The target was peptide deformylase from Bacillota, the enzyme that removes the formyl group from the start of newly made bacterial proteins. The sequence used may represent a single domain.

Target sequence: MAIRKILHEGDPTLLKKSRRVKRFDDRLATLADDMIETMYDSDGVGLAAPQVGVLRRLFVMDVMDSEGEEEPVIFVNPEIIAEDGVQRGIEGCLSLPGLVGVVSRPLTVTIRAQDIDGEYFEETYTGLAARCVCHETDHLDGILYRRRSETVLCTREEYEEEVRRKAEIEAARQEEGDASDDDTVSELSADEECHDAMPEDEVDA

The site was a strongly acidic surface with nonpolar patches. It combined a helical face bearing A29, D33, I36, E37 and Y40, a loop carrying E69, E70 and E71, strand residues P72, V73 and I74, and a further stretch from D115 to E123.

The binder was a nanobody of 115 residues, starting from this sequence: EVQLVESGGGLVQTGDSLRLSCAASGSTLSIFAMAWFRQAPGKQRELVARVTFRGKTIYADFAKVRFTISRDTAKQTVYLQMSSLRPEDTAVYYCAVRRNRPWYWGQGTQVTVSS

Predicted complex (target, then binder):
Amino acid sequence: MAIRKILHEGDPTLLKKSRRVKRFDDRLATLADDMIETMYDSDGVGLAAPQVGVLRRLFVMDVMDSEGEEEPVIFVNPEIIAEDGVQRGIEGCLSLPGLVGVVSRPLTVTIRAQDIDGEYFEETYTGLAARCVCHETDHLDGILYRRRSETVLCTREEYEEEVRRKAEIEAARQEEGDASDDDTVSELSADEECHDAMPEDEVDA
Amino acid sequence: EVQLVESGGGLVQTGDSLRLSCAASGSTLSIFAMAWFRQAPGKQRELVARVTFRGKTIYADFAKVRFTISRDTAKQTVYLQMSSLRPEDTAVYYCAVRRNRPWYWGQGTQVTVSS
Repeated sequence: MAIRKILHEGDPTLLKKSRRVKRFDDRLATLADDMIETMYDSDGVGLAAPQVGVLRRLFVMDVMDSEGEEEPVIFVNPEIIAEDGVQRGIEGCLSLPGLVGVVSRPLTVTIRAQDIDGEYFEETYTGLAARCVCHETDHLDGILYRRRSETVLCTREEYEEEVRRKAEIEAARQEEGDASDDDTVSELSADEECHDAMPEDEVDA
Repeated sequence: EVQLVESGGGLVQTGDSLRLSCAASGSTLSIFAMAWFRQAPGKQRELVARVTFRGKTIYADFAKVRFTISRDTAKQTVYLQMSSLRPEDTAVYYCAVRRNRPWYWGQGTQVTVSS
């Protein structure tokens, strides 16, 4: 197992479409293992092969949102076959270190993929896991989340300051008149984040 | 293509200890999770313990105090140390590994605890 270098925005590889995997051999399995180690080393919850310079339709994910003790999952030749609902939340990306943006995604997705041995499976994900599936699948088509962001990307610190400032304004309005509480779902929820996107190291690793 | 070789089962008395082991062979790639399950006669297979890729251990409630799972990553081997065995621990114990969506199962080893 080895840590692989994560490519950053500006590298043209990240904008290319990845090819289907046809051979389920030891080289594929080694790549998947290296990607898992690289994902964990960077405190990510997902990583796509283009982000480590390999244009294959492969990503790995471990969002740990169910019981906090899940194993990584390997998705080979993934295809989103169903979507339902909408969620709005922050994303970041190991290839755009230190930046976050607000992105709308399906609330629920059903994905069809192959495992490391080439066997097909289907799985339905909701919430953060669904967001990460969409984010990583986009990488396989050369799409960075900047393209989908509803906000100008900013640093995580700038975003957190903006969340605090809006909360202070809202608290002042509530003290004056006990105002509505439903307008903050998408912008004030700092705990709704896609973790593959939030490396704190910022420096090329 | 992963092969699992289980050992350490047998007949013991109430209060005895046993150590089960299971070696995974085949690919040199990491096994994402390793686990022990058991199936008593007439019952469904149930998790005993598992160890995750990152080394976190998870136990069924009945196993938390008396059983310890451990992993030797270099040997691709998982162990189940069972102590203070009781007749209700009588079951076939299955090693399981996950590199794929479904668990890959061993053949099982019988543990029988007499009073």

Residues are numbered sequentially along each chain, without an antibody numbering scheme, and every swap was made in the binder. All structures and outcomes here are a model's predictions, plausible but untested by experiment.

At the start, the binder's CDR1 reached from the target's helix to the strand at P72 and I74. CDR2 lay between the helix and the acidic loop, while CDR3 formed salt bridges to the target's E71 and E123.

The first design, A33N+R50H, was a poorer predicted binder than the start. In CDR1, A33 had rested against the target's E71, while R50 in CDR2 had only grazed E69 and E71. The model could not place the variant reliably, so no new contacts could be read. Asparagine may have crowded a space suited to alanine, or the mostly neutral histidine may have weakened attraction to the acidic loop.

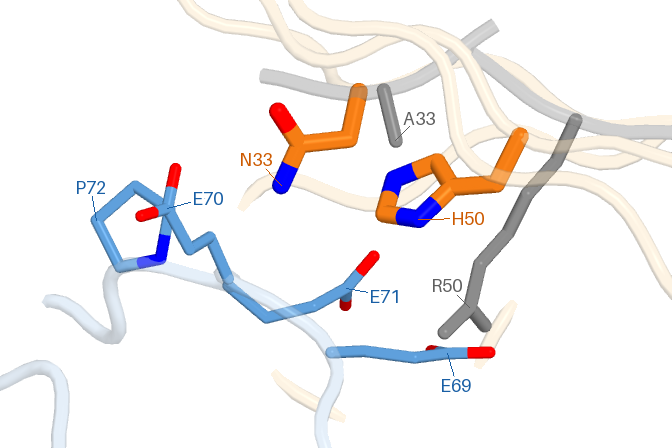
A33N+R50H beside the target's E69, E70, E71 and P72, with old side chains in gray, new ones in orange and target residues in blue. The close-ups each come from a single predicted structure, whose polar contacts are dashed; the discussion ignores those that don't recur across predictions.

S30P+R54P was predicted to be harmful. The backbone of S30 in CDR1 had made a hydrogen bond to the target's D33, and R54 in CDR2 had leaned on the target's Y40. No dependable binding arrangement emerged after the swaps. Proline lacks a backbone NH and restricts loop shape, so it could have removed the bond to D33 or distorted either loop.

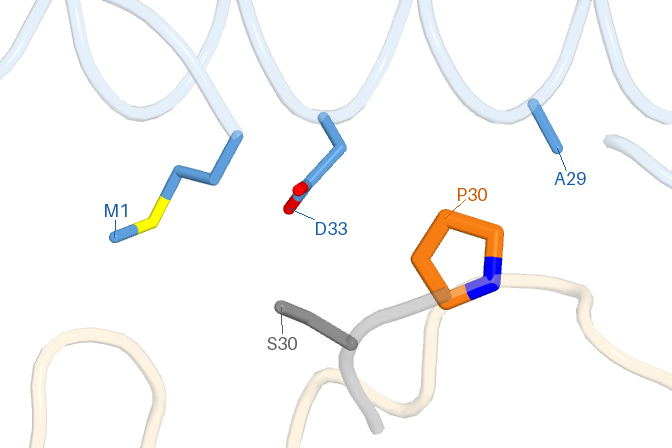
S30P near the target's M1, A29 and D33.

With I58L+R101Q, the nanobody was a poorer predicted binder. I58 in CDR2 had touched the target's E69, and R101 in CDR3 had formed a salt bridge with E123. The variant's position on the target was uncertain. Losing the positive charge seemed the likelier cause, although leucine's different branching was not tested separately.

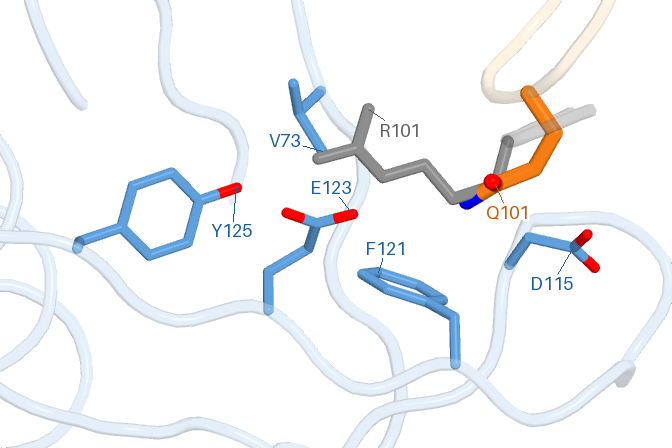
R101Q among the target's V73, D115, F121, E123 and Y125.

The CDR3 swaps R98G+P102K were predicted to be harmless, with no clear gain. Glycine gave up R98's salt bridge to the target's E71, while lysine made one to E119 from a position that had lacked a lasting contact. Elsewhere, the binder's S30 met the target's M1 and R50 settled against E69, but F53 left P72. One charge pair may have compensated for the other. The starting design was retained.

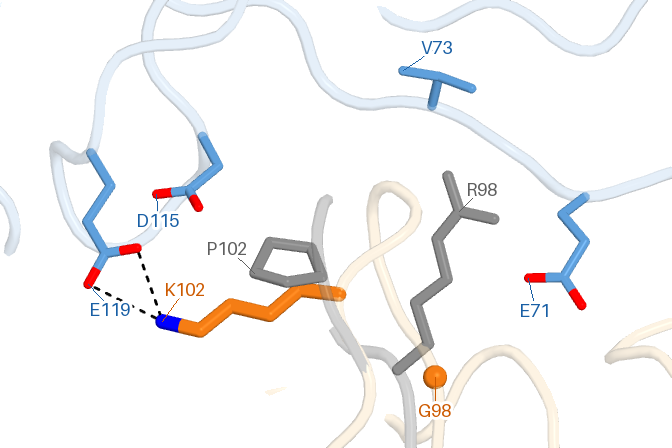
R98G+P102K with the target's E71, V73, D115 and E119.

F53Q+R54L, in CDR2, gave a poorer predicted binder. The ring of F53 had lain against the target's I36, Y40 and P72, with R54 also on Y40. The model found no convincing placement for the variant. Glutamine probably covered this nonpolar patch less well than an aromatic ring, though the leucine also removed a polar, charged side chain.

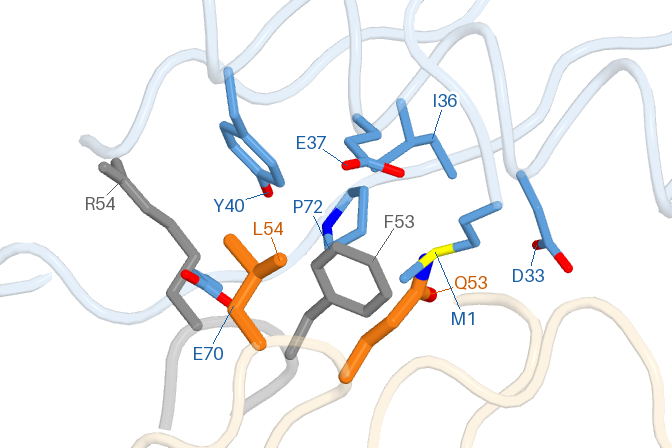
F53Q+R54L near the target's I36, E37, Y40 and P72.

L29F+K56R left predicted binding about the same. Phenylalanine in CDR1 touched the target's A29, just as leucine had. In CDR2, K56 had only brushed the target's E67, G68 and E69, whereas arginine lay against G68 and hydrogen bonded to its backbone. The added bond brought no evident benefit to the pair, and neither swap was kept.

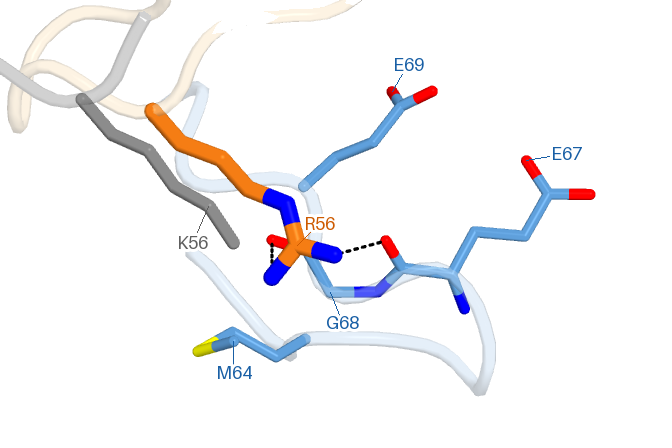
K56R beside the target's M64, E67, G68 and E69.

S30N+N100Q produced a far better predicted binder. In CDR1, N30 preserved the backbone hydrogen bond to the target's D33 and added close contact with D33 and M1. In CDR3, N100 had rested on the target's D115, while the longer glutamine reached V73 and hydrogen bonded to the backbone of I74. The binder's R99 also gained a salt bridge to D33. The extra reach of these polar side chains plausibly improved the fit, but their contributions could not be separated. This became the best design so far.

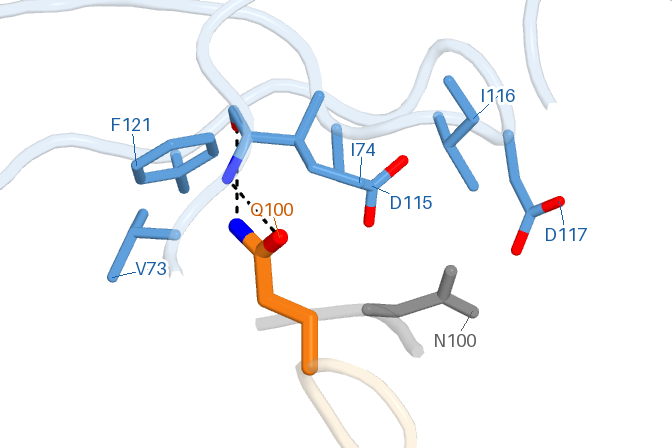
N100Q among the target's V73, I74, D115 and I116.

Adding R50Y+T52R in CDR2 was predicted to be harmful. In the best design so far, R50 formed salt bridges with the target's E69 and E71, and T52 lay against E70 and E71. Tyrosine kept only a glancing contact with E69. The new R52 touched E69 and E70 and hydrogen bonded to the backbone of G68, without restoring the salt bridges. The placement of the positive charge therefore appeared to matter.

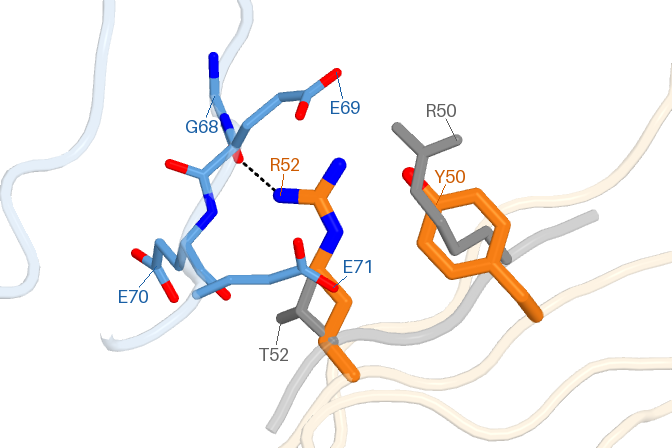
R50Y+T52R along the target's G68, E69, E70 and E71.

For F53L+R54I, the result was a far poorer predicted binder. Leucine lost the ring's contacts with the target's I36, Y40 and P72 and touched M1 instead, while isoleucine stayed on Y40. The binder's R50 lost its salt bridge to E69, N30 left M1, and R99 switched from D33 to D117. Nonpolar character alone seemed insufficient at position 53, although the isoleucine may have shared responsibility.

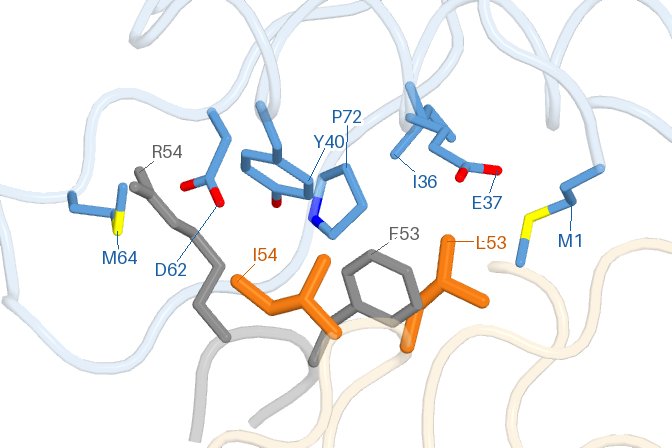
F53L+R54I with the target's M1, I36, Y40 and P72.

F53W+R54Q was predicted to be helpful. Tryptophan retained the target's I36, Y40 and P72 and extended along the helix to D33 and E37. Glutamine took over arginine's contact with Y40, while the binder's N30 no longer nestled against D33. The broader ring probably covered the helical face more fully, though the swaps were only tested together. Both were carried forward into the new best design so far.

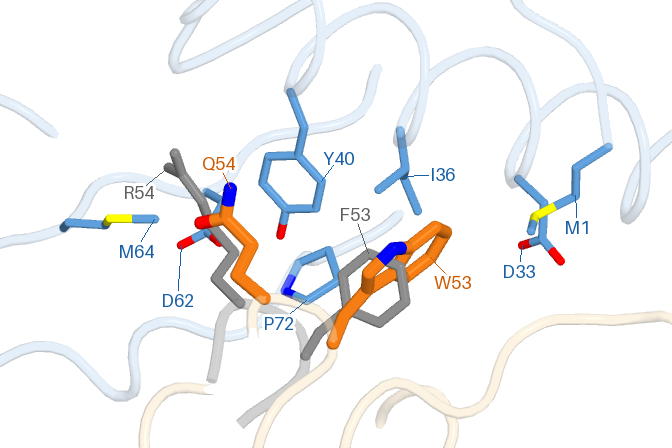
F53W+R54Q near the target's D33, I36, Y40 and P72.

The CDR1 pair F32T+A33S made a poorer predicted binder. F32 had touched the target's I36, P72 and I74, of which threonine kept only P72. Serine turned alanine's contact with the target's E71 into a hydrogen bond. The binder's N30 moved against the target's A29 and gained hydrogen bonds to its backbone and to D33, but T52 left E71 and R99 lost its salt bridge to D33. The new bonds apparently did not offset the losses, and the cost could not be assigned to either swap.

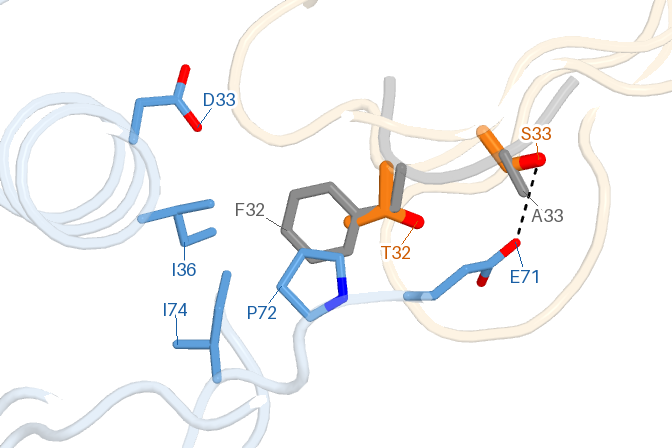
F32T+A33S beside the target's D33, I36, E71, P72 and I74.

L29I+K56R was predicted to be harmful. Isoleucine in CDR1 failed to maintain leucine's contact with the target's A29. By this stage K56 in CDR2 formed a salt bridge with the target's E70, and arginine merely skimmed G68. K56R had earlier been part of a neutral pair, so the difference could have come from isoleucine's shape or from the lysine now having a salt bridge to lose.

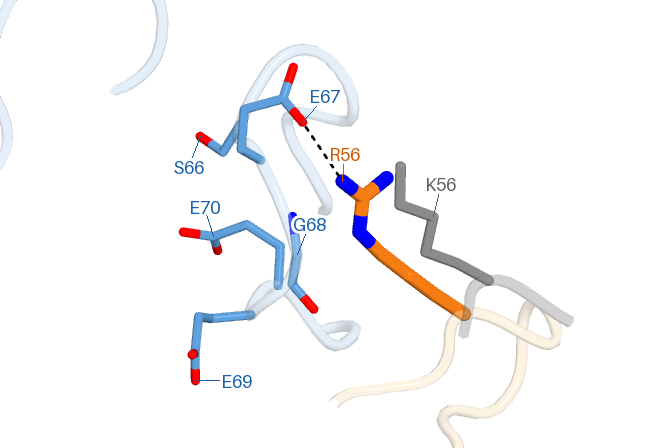
K56R near the target's E67, G68, E69 and E70.

R50I+T52S yielded a far poorer predicted binder. Before these CDR2 swaps, R50 had a salt bridge to the target's E71, and T52 rested on the same glutamate. Afterwards the model could not settle on a complex. As with histidine and tyrosine at position 50, loss of the positive charge was a plausible cause, although each came with a second swap.

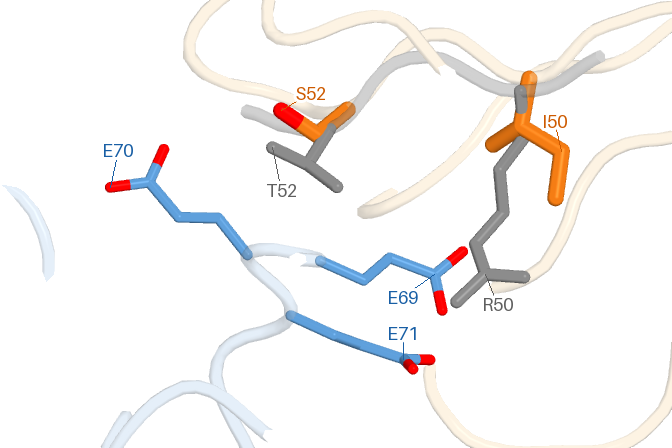
R50I+T52S facing the target's E69, E70 and E71.

The prediction for L29R+R101S was that it would be very harmful. L29 in CDR1 had touched the target's A29, and R101 in CDR3 now lay against F121. The variant had no trustworthy placement. Arginine may have suited the small nonpolar contact poorly, while serine, like glutamine earlier, could not offer R101's combination of length and charge.

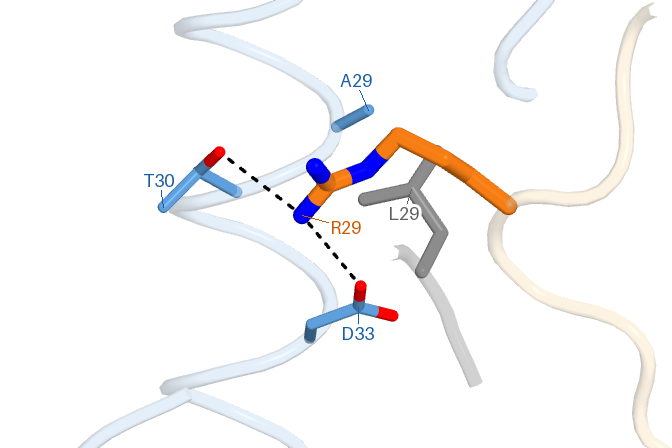
L29R near the target's A29, T30 and D33.

F32T+P102Y gave a better predicted binder, and both swaps were kept. Threonine in CDR1 again retained only the target's P72, and tyrosine in CDR3, like proline, made no persistent contact. The nanobody shifted on the target. Its N30 moved against the target's A29 and gained hydrogen bonds to that backbone and to D33, while its A33 and T52 left E71 and W53 left P72. These contacts did not explain the gain, since N30 had made the same bonds in the poorer F32T+A33S design. Retaining alanine at binder position 33, or an indirect effect of tyrosine on CDR3, may have made the difference.

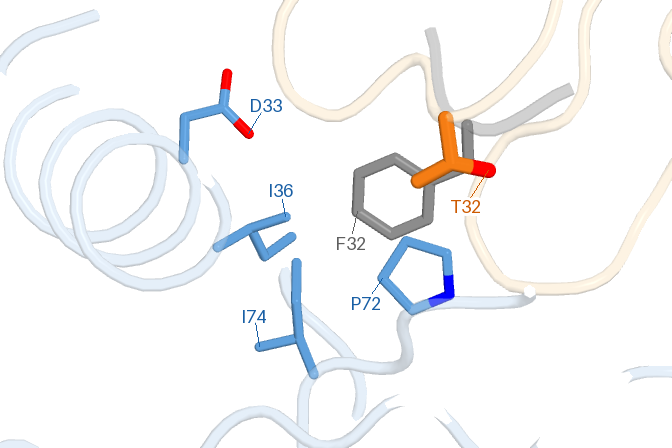
F32T with the target's D33, I36, P72 and I74.

That design, S30N+F32T+F53W+R54Q+N100Q+P102Y, was the best overall. It was a far better predicted binder than the start, and its interface was modelled with confidence.

Final sequence: EVQLVESGGGLVQTGDSLRLSCAASGSTLNITAMAWFRQAPGKQRELVARVTWQGKTIYADFAKVRFTISRDTAKQTVYLQMSSLRPEDTAVYYCAVRRQRYWYWGQGTQVTVSS

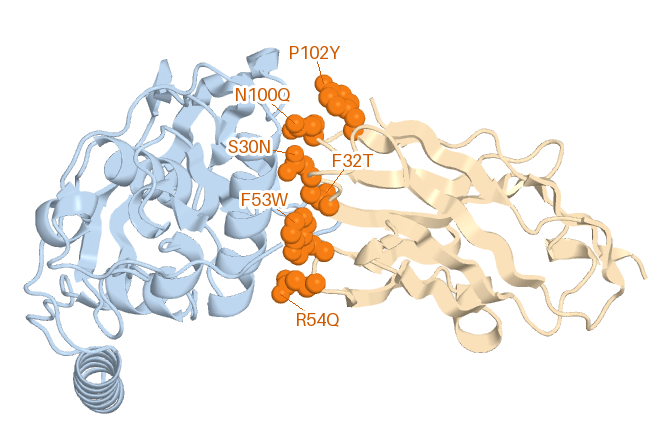
The whole final complex, with the target in pale blue, the binder in pale orange and side chains that differ from the start as orange spheres.

Because swaps always came in pairs, the preferences at single positions remained inferences. On the target's helix, the predictions favored a broad aromatic at binder position 53, where tryptophan spanned D33, I36, E37 and Y40 and hydrogen bonded to E37. Leucine or phenylalanine at binder position 29 maintained contact with the target's A29.

They also favored neutral amides able to reach hydrogen bond partners. In the final complex, the binder's N30 bonded to D33 and the backbone of A29, Q54 to E70, and Q100 to the backbone of I116. Around these, the model placed positive charges opposite the target's acids, pairing the binder's R50 with D65, K56 with E69, R98 with E71, R99 with D117 and R101 with E123. Several of these partners changed between designs, and R98 could be given up when K102 was added.

The predictions argued against replacing the binder's R50 or R101, losing the ring at 53, placing proline at 30 or 54, or using aliphatic side chains at 54. Designs that replaced the binder's A33 or T52, or put isoleucine or arginine at 29, also fared worse. Above all, they favored an aromatic ring on the helix, supported by well-placed amides and positive charges across the acidic surface.